# Fitting an antibody to a Chlorovirus NFACT domain

The target is an NFACT RNA-binding domain-containing protein from Chlorovirus, possibly just one domain of it. Its site is mostly loops and strands, mixing hydrophobic and acidic side chains.

Target sequence: MNMKFFEHNGFSVVAGTNARENDVLTMSSRTGDLWFHASGVPGSHVIVKSAANVDTDTVKFAAGIAAKMSKAPAGAVSVDYTDVSNVEKRKFSKAGEVFLLEFQTVYCRK

Starting antibody Fv: VH: QVQLQQSDAELVKPGASVKISCKASGYTFKLYNMHWAKQKPEQGLEWIGYINPLDGETKYNEKFKGKATLTADKSSSTAYMQLNSLTSEDSAVYFCKRNTTAHWGQGTTLTVSS VL: DIQMTQSPASLSVSVGETVTITCRASENIRNRLAWYQQKQGKSPQLLVYAASVLADGVPSRFSGSGSGTQYSLKINSLQSEDFGSYYCQHYENLPWTFGGGTRLEIK

The two are predicted to dock like this:
């Protein structure tokens, strides 16, 4: 596994680098971890670990990683995020494919 | 258990303002956007807008800009919607809801009557 | 804005029948579509999200399908507790919009 690890404002942030790593990362995460992904394009799943007391700057940081590690074109990028408990992997989904029960969107620049 | 408890029904005069509350429990309030919707009797639902309790960011449906003002109080885990310059067209049931699809408040009926 | 056209507006059916409700979006919504059931005097309750994923606790007689601009909710073997109103909603972008609703009545 070649996942990318970051630290920001005391939070651990982890990004998958391919579809298999995205699945492993997302499925091993727990309620209270925040999940990020660039909306509607292929890209990394990004997790902020233990995010109950997360701040706006850390949310923007993690969303920025998701935008940069996506196939989105340069410019404005929509990034969806939600508690990982709202991220569902269906039995026959493609690698990296998930479904969001609910989510929020933040806008970043790539 | 996620719960969104809205304030009681209101009967108000035209031209007045009203503030509807939505008290959240069973989850980390600041991590979820709070959305609001309007439903008139025998009609469909309209999305009003949302507030992000983490930073206070709001977005509004253009139809409700100037009509609705969304706020949130993290210390009480409560979201608010103020409706101004009320007319009979504002008579409806108003719902708060967490994020895109999931949890809804029980609704607050607003009746604007002369 | 994306417009949602829901049909039929109402249905009168008997217990045990199969019902299909449809929603058409004015543009591609990438399966970002929810179905709700609403009983009179109650808040909407989520049945289906992501066009086809059944919400927890929803009976398997409910199913969602579709893609792009065309979506359906199917209720197999209708039960007496299934009467009420049904709405679709897209959440592809803002503003979110709802279908006009379908009132399902027991014949």
């Amino acid at each position: 596994m070649n996942m990318k690890f970051f630290e920001h404002n005391g939070f651990s942030v982890v990004a998958g680098t391919n579809a298999r790593e995205n699945d492993v990362l997302t499925m091993s995460s727990r309620t209270g971890d925040l999940w990020f992904h660039a909306s509607g394009v292929p890209g990394s799943h990004v997790i902020v670990k233990s995010a109950a007391n997360v701040d706006t700057d850390t949310v923007k940081f993690a969303a920025g990683i998701a935008a940069k590690m996506s196939k989105a074109p340069a410019g404005a990028v929509s990034v969806d995020y939600t508690d990982v408990s709202n991220v569902e992997k269906r039995k026959f989904s493609k690698a990296g494919e998930v479904f969001l029960l609910e989510f929020q969107t933040v806008y970043c620049r790539k | 258990q996620v719960q969104l408890q809205q304030s009681d029904a209101e009967l108000v005069k035209p031209g007045a303002s009203v503030k509807i509350s939505c008290k959240a429990s069973g989850y980390t309030f600041k991590l979820y956007n709070m959305h609001w919707a309007k439903q008139k009797p025998e009609q469909g639902l309209e999305w009003i807008g949302y507030i992000n309790p983490l930073d206070g960011e709001t977005k509004y449906n253009e139809k409700f800009k100037g009509k609705a003002t969304l706020t949130a109080d993290k210390s009480s885990s409560t979201a608010y919607m103020q409706l101004n310059s009320l007319t009979s067209e504002d008579s409806a049931v108003y719902f708060c809801k967490r994020n895109t699809t999931a949890h809804w408040g029980q609704g607050t009926t607003l009746t604007v009557s002369s | 804005d994306i417009q949602m056209t829901q049909s039929p507006a109402s249905l009168s059916v008997s217990v045990g029948e199969t019902v299909t409700i449809t929603c058409r979006a004015s543009e591609n919504i990438r399966n970002r579509l929810a179905w709700y059931q609403q009983k009179q005097g109650k808040s909407p309750q989520l049945l289906v999200y992501a066009a086809s994923v059944l919400a927890d606790g929803v009976p398997s007689r409910f199913s969602g399908s579709g893609s792009g601009t065309q979506y359906s909710l199917k209720i197999n073997s209708l039960q007496s507790e299934d009467f009420g109103s049904y709405y679709c909603q897209h959440y592809e972008n803002l503003p979110w919009t709802f279908g006009g609703g379908t009132r399902l009545e027991i014949k």

H: and L: mark the antibody's heavy and light chains, each numbered sequentially; unprefixed residues are the target's. Initially, CDR-H3 lies along L101 to Q104, CDR-H1 reaches N53, and the light chain meets S39, D80, R90 and F99. Every verdict on binding is a prediction, and the structures too are computed, not measured. Each variant is compared with the reference, the best design so far.

1. H:Y32Q/H:N33D/H:L54E/H:D55E changes CDR-H1 residues resting on E102 and Q104, and CDR-H2 residues grazing T56. Predicted affinity falls sharply, and no reliable pose emerges. Extra negative charge may suit this acidic surface poorly.

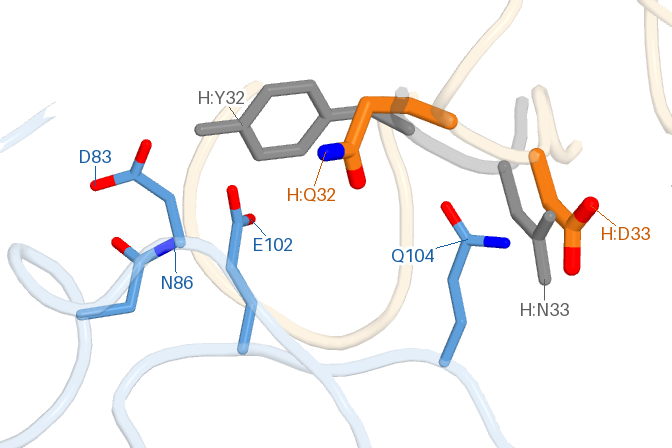
H:Y32Q and H:N33D near D83, E102 and Q104, with old side chains gray, new ones orange and target residues blue. Here and below, any dashes link polar atoms that lie close in one sampled model; the text follows the consensus of the predictions, so the two can differ.

2. H:T28I/L:Y91F replaces a CDR-H1 threonine skimming A52 and a CDR-L3 tyrosine lying against F103. The pair is predicted to improve binding and becomes the reference. H:I28 now packs on A52, while L:F91 stays on F103. Nonpolar groups plausibly suit both spots, though neither mutation is tested alone.

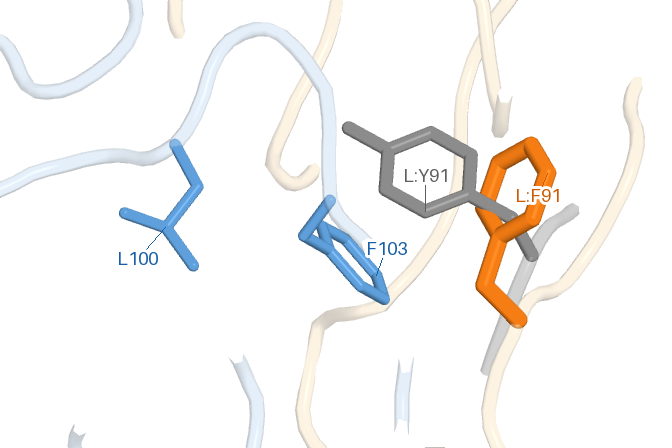
L:Y91F beside L100 and F103.

3. H:T100N/L:S52G/L:E92G alters a CDR-H3 threonine that packs on F103 and hydrogen-bonds its backbone, plus two residues without lasting contacts. Predicted affinity holds steady, so the reference stays. H:N100 keeps both interactions and adds packing on E102, suggesting either small polar residue serves.

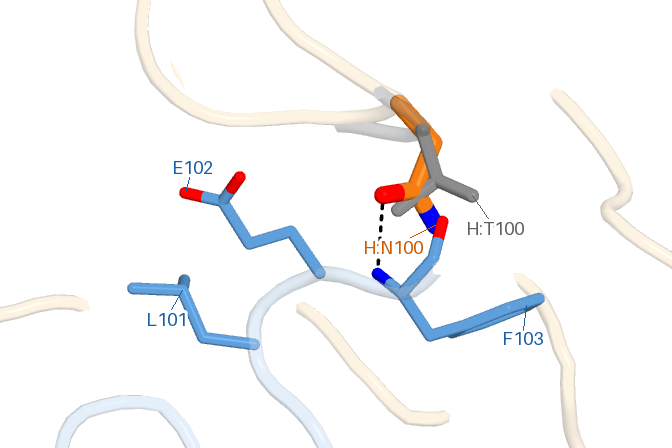
H:T100N with L101, E102 and F103.

4. L:Y49K/L:A50L/L:L54H/L:F91L swaps the framework tyrosine covering F99, L100 and L101, residues brushing F99 and R90, and the ring on F103. By the model, this variant is far less likely to bind, and its placement is uncertain. Removing aromatic rings from hydrophobic patches is a plausible cause.

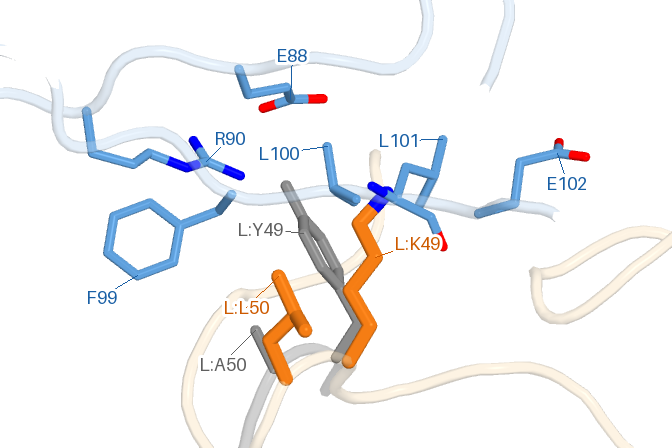
L:Y49K and L:A50L, overlaid on the earlier pose, near E88, F99, L100 and L101.

5. H:K30I/L:S52G changes the CDR-H1 lysine against N53 and a CDR-L2 serine with no stable partner. The combination is computed to be unfavorable and is dropped. H:I30 still meets N53, and H:L31 gains L34, while H:N99 loses its packing on Q104. These shifts don't clearly explain the decline.

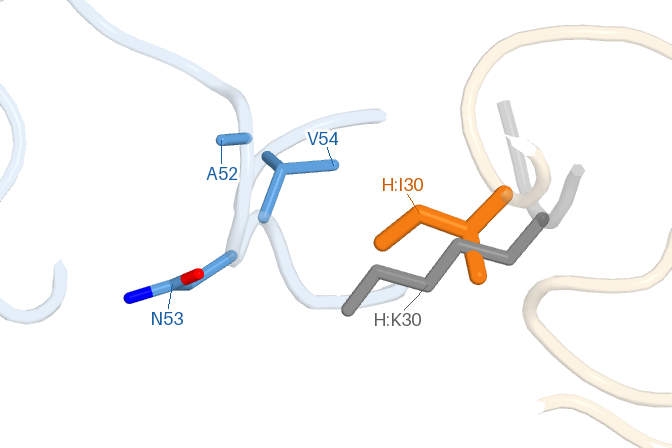
H:K30I by A52, N53 and V54.

6. H:N99G/L:S52G pairs that serine mutation with removal of a CDR-H3 side chain that hydrogen-bonds E102 and lies along E102 to Q104. Predicted binding is essentially unchanged, as is the reference. H:G99 hardly reaches E102, but H:T100 gains backbone hydrogen bonds with L101 and E102, perhaps compensating.

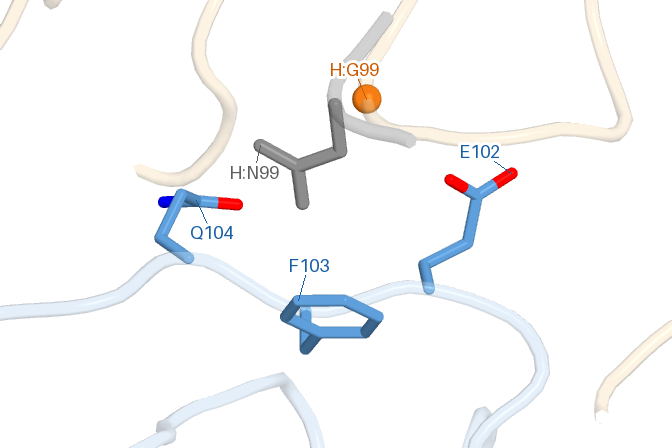
H:N99G opposite E102, F103 and Q104.

7. H:N99G/H:T100N changes both CDR-H3 residues against E102 and F103. The pair is computed to be neutral and is not kept. The backbones of H:N100, H:T101 and H:A102 now hydrogen-bond E102, while H:R98 loses its salt bridge there. The loop apparently has alternative ways to hold this glutamate.

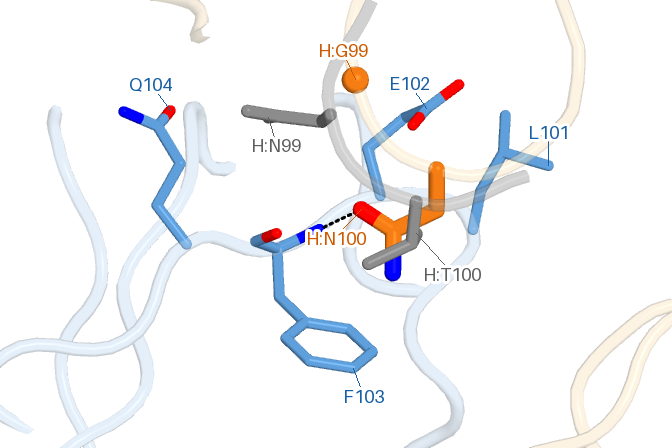
H:T100N and H:N99G along L101 to Q104.

8. H:K30T/H:N99L/L:A55H/L:F91Y changes residues on N53, E102 to Q104, and F103, plus a CDR-L2 alanine without steady contact. Predicted affinity drops steeply. L:H55 reaches L101 and L:Y91 keeps F103, but H:T30 only grazes A52, and H:L99 packs without hydrogen-bonding E102. Glycine was tolerated at H:99, so leucine's greasy bulk may matter more than the lost bond, if that position is responsible.

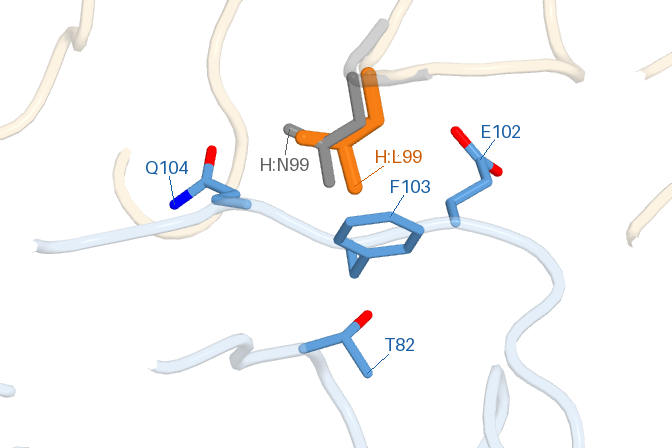
H:N99L near T82, E102, F103 and Q104.

9. H:K30Y/H:R98Y/H:T101I replaces the lysine on N53, the arginine paired with E102, and the threonine bonded to L101's backbone. Binding is predicted to be severely impaired, with no dependable pose. Larger or less polar groups may disrupt CDR-H3's hydrogen bonding.

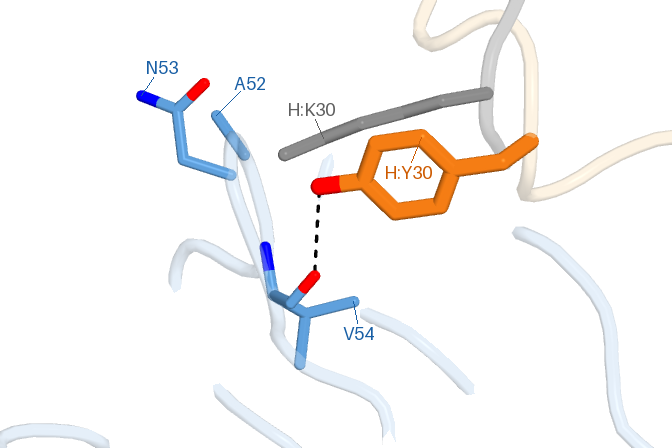
H:K30Y beside A52, N53 and V54.

10. H:R98Y/L:R32D removes the arginines that form salt bridges with E102 and D80; the CDR-L1 one also leans on F103. The model finds binding much less likely and cannot settle on a pose. Aspartate facing D80 would probably be repelled, though H:R98Y may contribute.

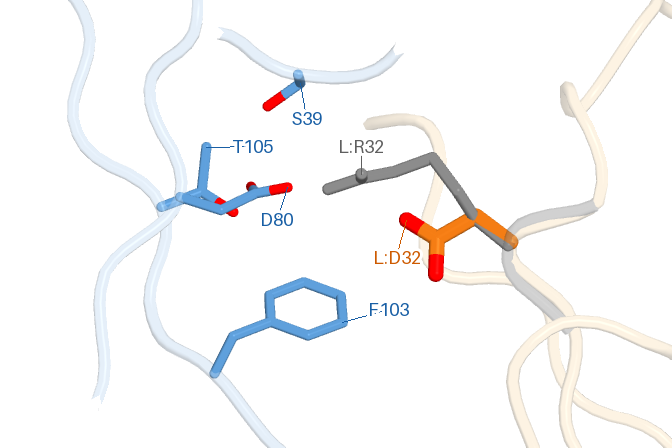
L:R32D, overlaid on the earlier pose, near S39, D80 and F103.

11. H:K30I/L:S52G/L:A55Y/L:W96F revisits variant 5, also changing the unengaged CDR-L2 alanine and a CDR-L3 tryptophan brushing F103. Predicted affinity rises, making this the reference. L:Y55 packs on L101, H:I30 keeps N53, and L:F96 has no steady contact. Since the first two mutations were unfavorable by themselves, the added pair appears responsible. Tyrosine covering L101 is an attractive explanation, although histidine also touched it in unfavorable variant 8.

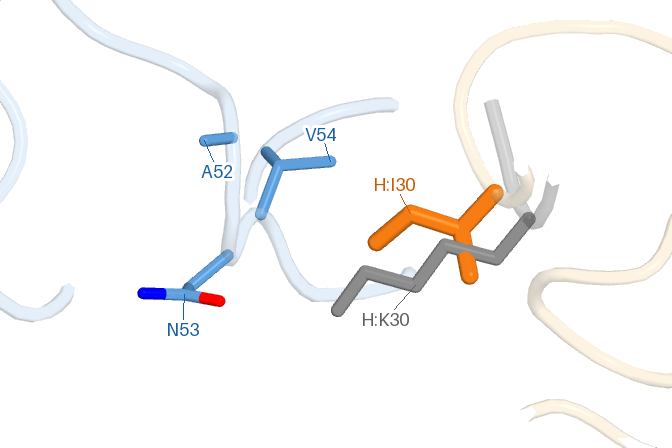
H:K30I with A52, N53 and V54.

12. H:L31F/H:Y32W/L:R30I changes the CDR-H1 leucine on L34, its neighbor touching D83 and hydrogen-bonding N86, and the CDR-L1 arginine bonded to S39. The set is computed to be strongly unfavorable, leaving the pose unresolved. Adjacent enlarged rings may crowd each other, or the lost polar groups may matter.

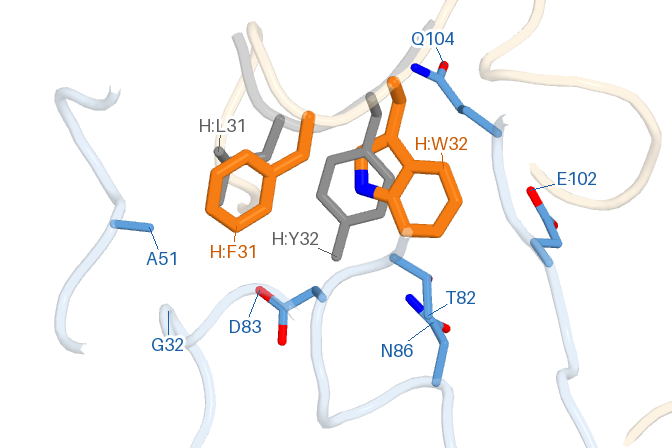
H:L31F and H:Y32W near G32, A51, D83 and N86.

13. H:N99G/L:E92G removes the asparagine now resting on E102 and bonded to F103's backbone, plus a CDR-L3 glutamate without regular contact. Predicted affinity stays level, and the reference stands. H:G99 only skims E102, and H:N33 loses a hydrogen bond to Q104. Both removed side chains seem dispensable.

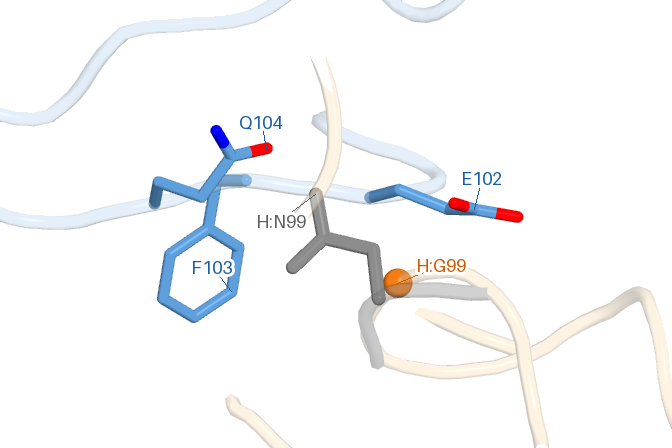
H:N99G facing E102, F103 and Q104.

14. H:L31Y/H:L54F/L:Y55L alters residues packed on L34, on V54 and D55, and on L101. This variant is predicted to impair binding badly and yields no trustworthy pose. The new rings may fit poorly, or leucine may cover L101 less well.

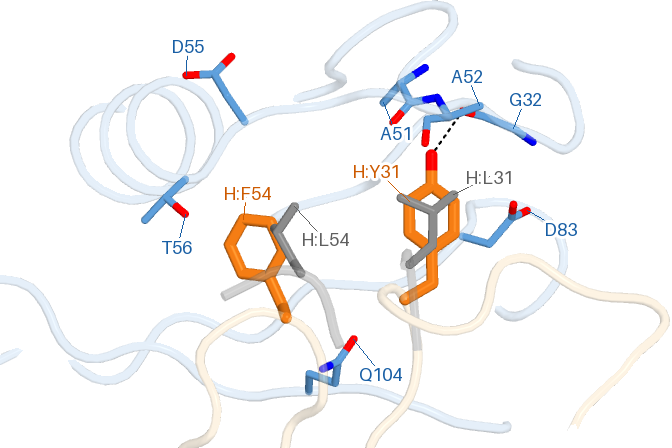
H:L31Y and H:L54F near G32, A51, D55 and T56.

15. H:L31F/H:N99G/H:T100N changes the leucine on L34, the asparagine against E102 and F103, and a threonine now only brushing L101 to F103. By the model it is more likely to bind, and it becomes the reference. H:F31 nestles among G32, L34, A51, A52 and D83, while the backbone from H:N100 to H:A102 hydrogen-bonds E102. The CDR-H3 pair was neutral on an earlier reference, so phenylalanine filling this pocket probably drives the gain. That would point to its companion mutations as the trouble in variant 12.

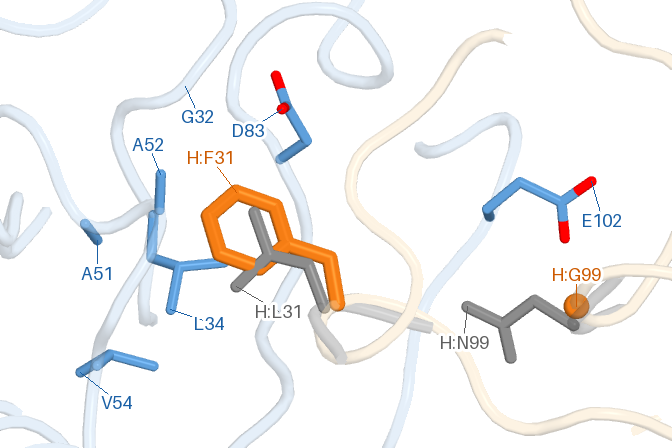
H:L31F and H:N99G with G32, L34, A51, A52, D83 and E102.

16. H:F31L/H:L54G/H:N100R/L:R30G replaces that pocket ring, the leucine on D55, and residues hydrogen-bonding F103's backbone and S39. Predicted affinity plunges. H:L31 meets only L34 and V54, both glycines lack steady contacts, and H:R100 packs on F103 without bonding its backbone. The losses probably add up.

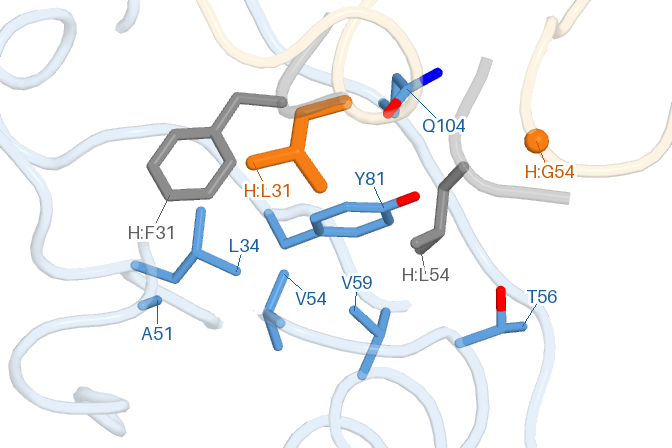
H:F31L and H:L54G near L34, A51, V54 and T56.

17. H:N33T/H:G99N/H:T101K changes the asparagine on Q104, the glycine near E102, and the threonine hydrogen-bonding L101 and E102. The combination is computed to be highly unfavorable. H:T33 keeps only packing, H:N99 regains E102 and F103, and H:K101 bonds only L101's backbone. H:N100 also loses its hydrogen bonds, suggesting that the CDR-H3 network has come apart.

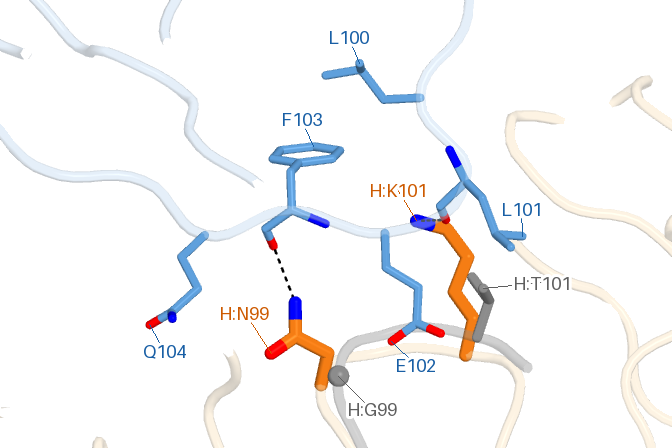
H:T101K and H:G99N along L100 to Q104.

Variant 15 is the best overall, with a confidently modelled interface and far better predicted binding than the start. It carries H:T28I/H:K30I/H:L31F/H:N99G/H:T100N and L:S52G/L:A55Y/L:Y91F/L:W96F.

Final sequence: VH: QVQLQQSDAELVKPGASVKISCKASGYIFIFYNMHWAKQKPEQGLEWIGYINPLDGETKYNEKFKGKATLTADKSSSTAYMQLNSLTSEDSAVYFCKRGNTAHWGQGTTLTVSS VL: DIQMTQSPASLSVSVGETVTITCRASENIRNRLAWYQQKQGKSPQLLVYAAGVLYDGVPSRFSGSGSGTQYSLKINSLQSEDFGSYYCQHFENLPFTFGGGTRLEIK

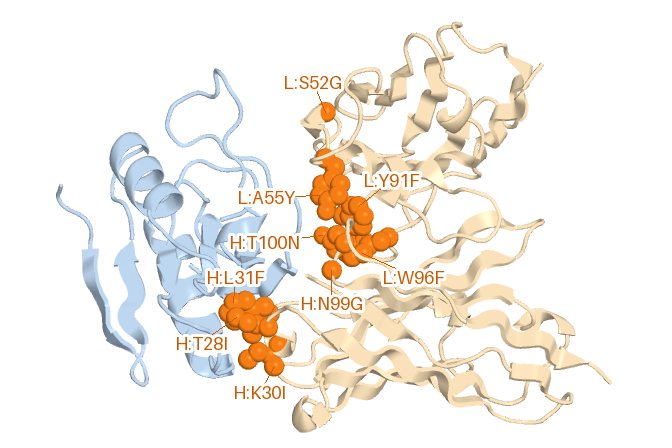
The final complex, with the target pale blue, the binder pale orange and side chains changed from the start as orange spheres.

The predictions favor hydrophobic packing on either side of a polar center, though grouped mutations leave individual credit uncertain. On one side, they favor phenylalanine at H:31 in the pocket by L34, and isoleucine at H:28 against A52. On the other, they favor tyrosines at L:49 and L:55 over F99 to L101. Between them, small CDR-H3 residues, H:G99, H:N100 and H:T101, let the loop hydrogen-bond L101 to F103, flanked by H:Y32 on E102 and H:N33 on Q104. Arginines at L:30 and L:32 serve S39 and D80.

The predictions disfavor combinations that add acids near the target's carboxylates, replace those arginines or H:R98, strip the light chain's tyrosines, or put larger side chains at H:32 or H:101.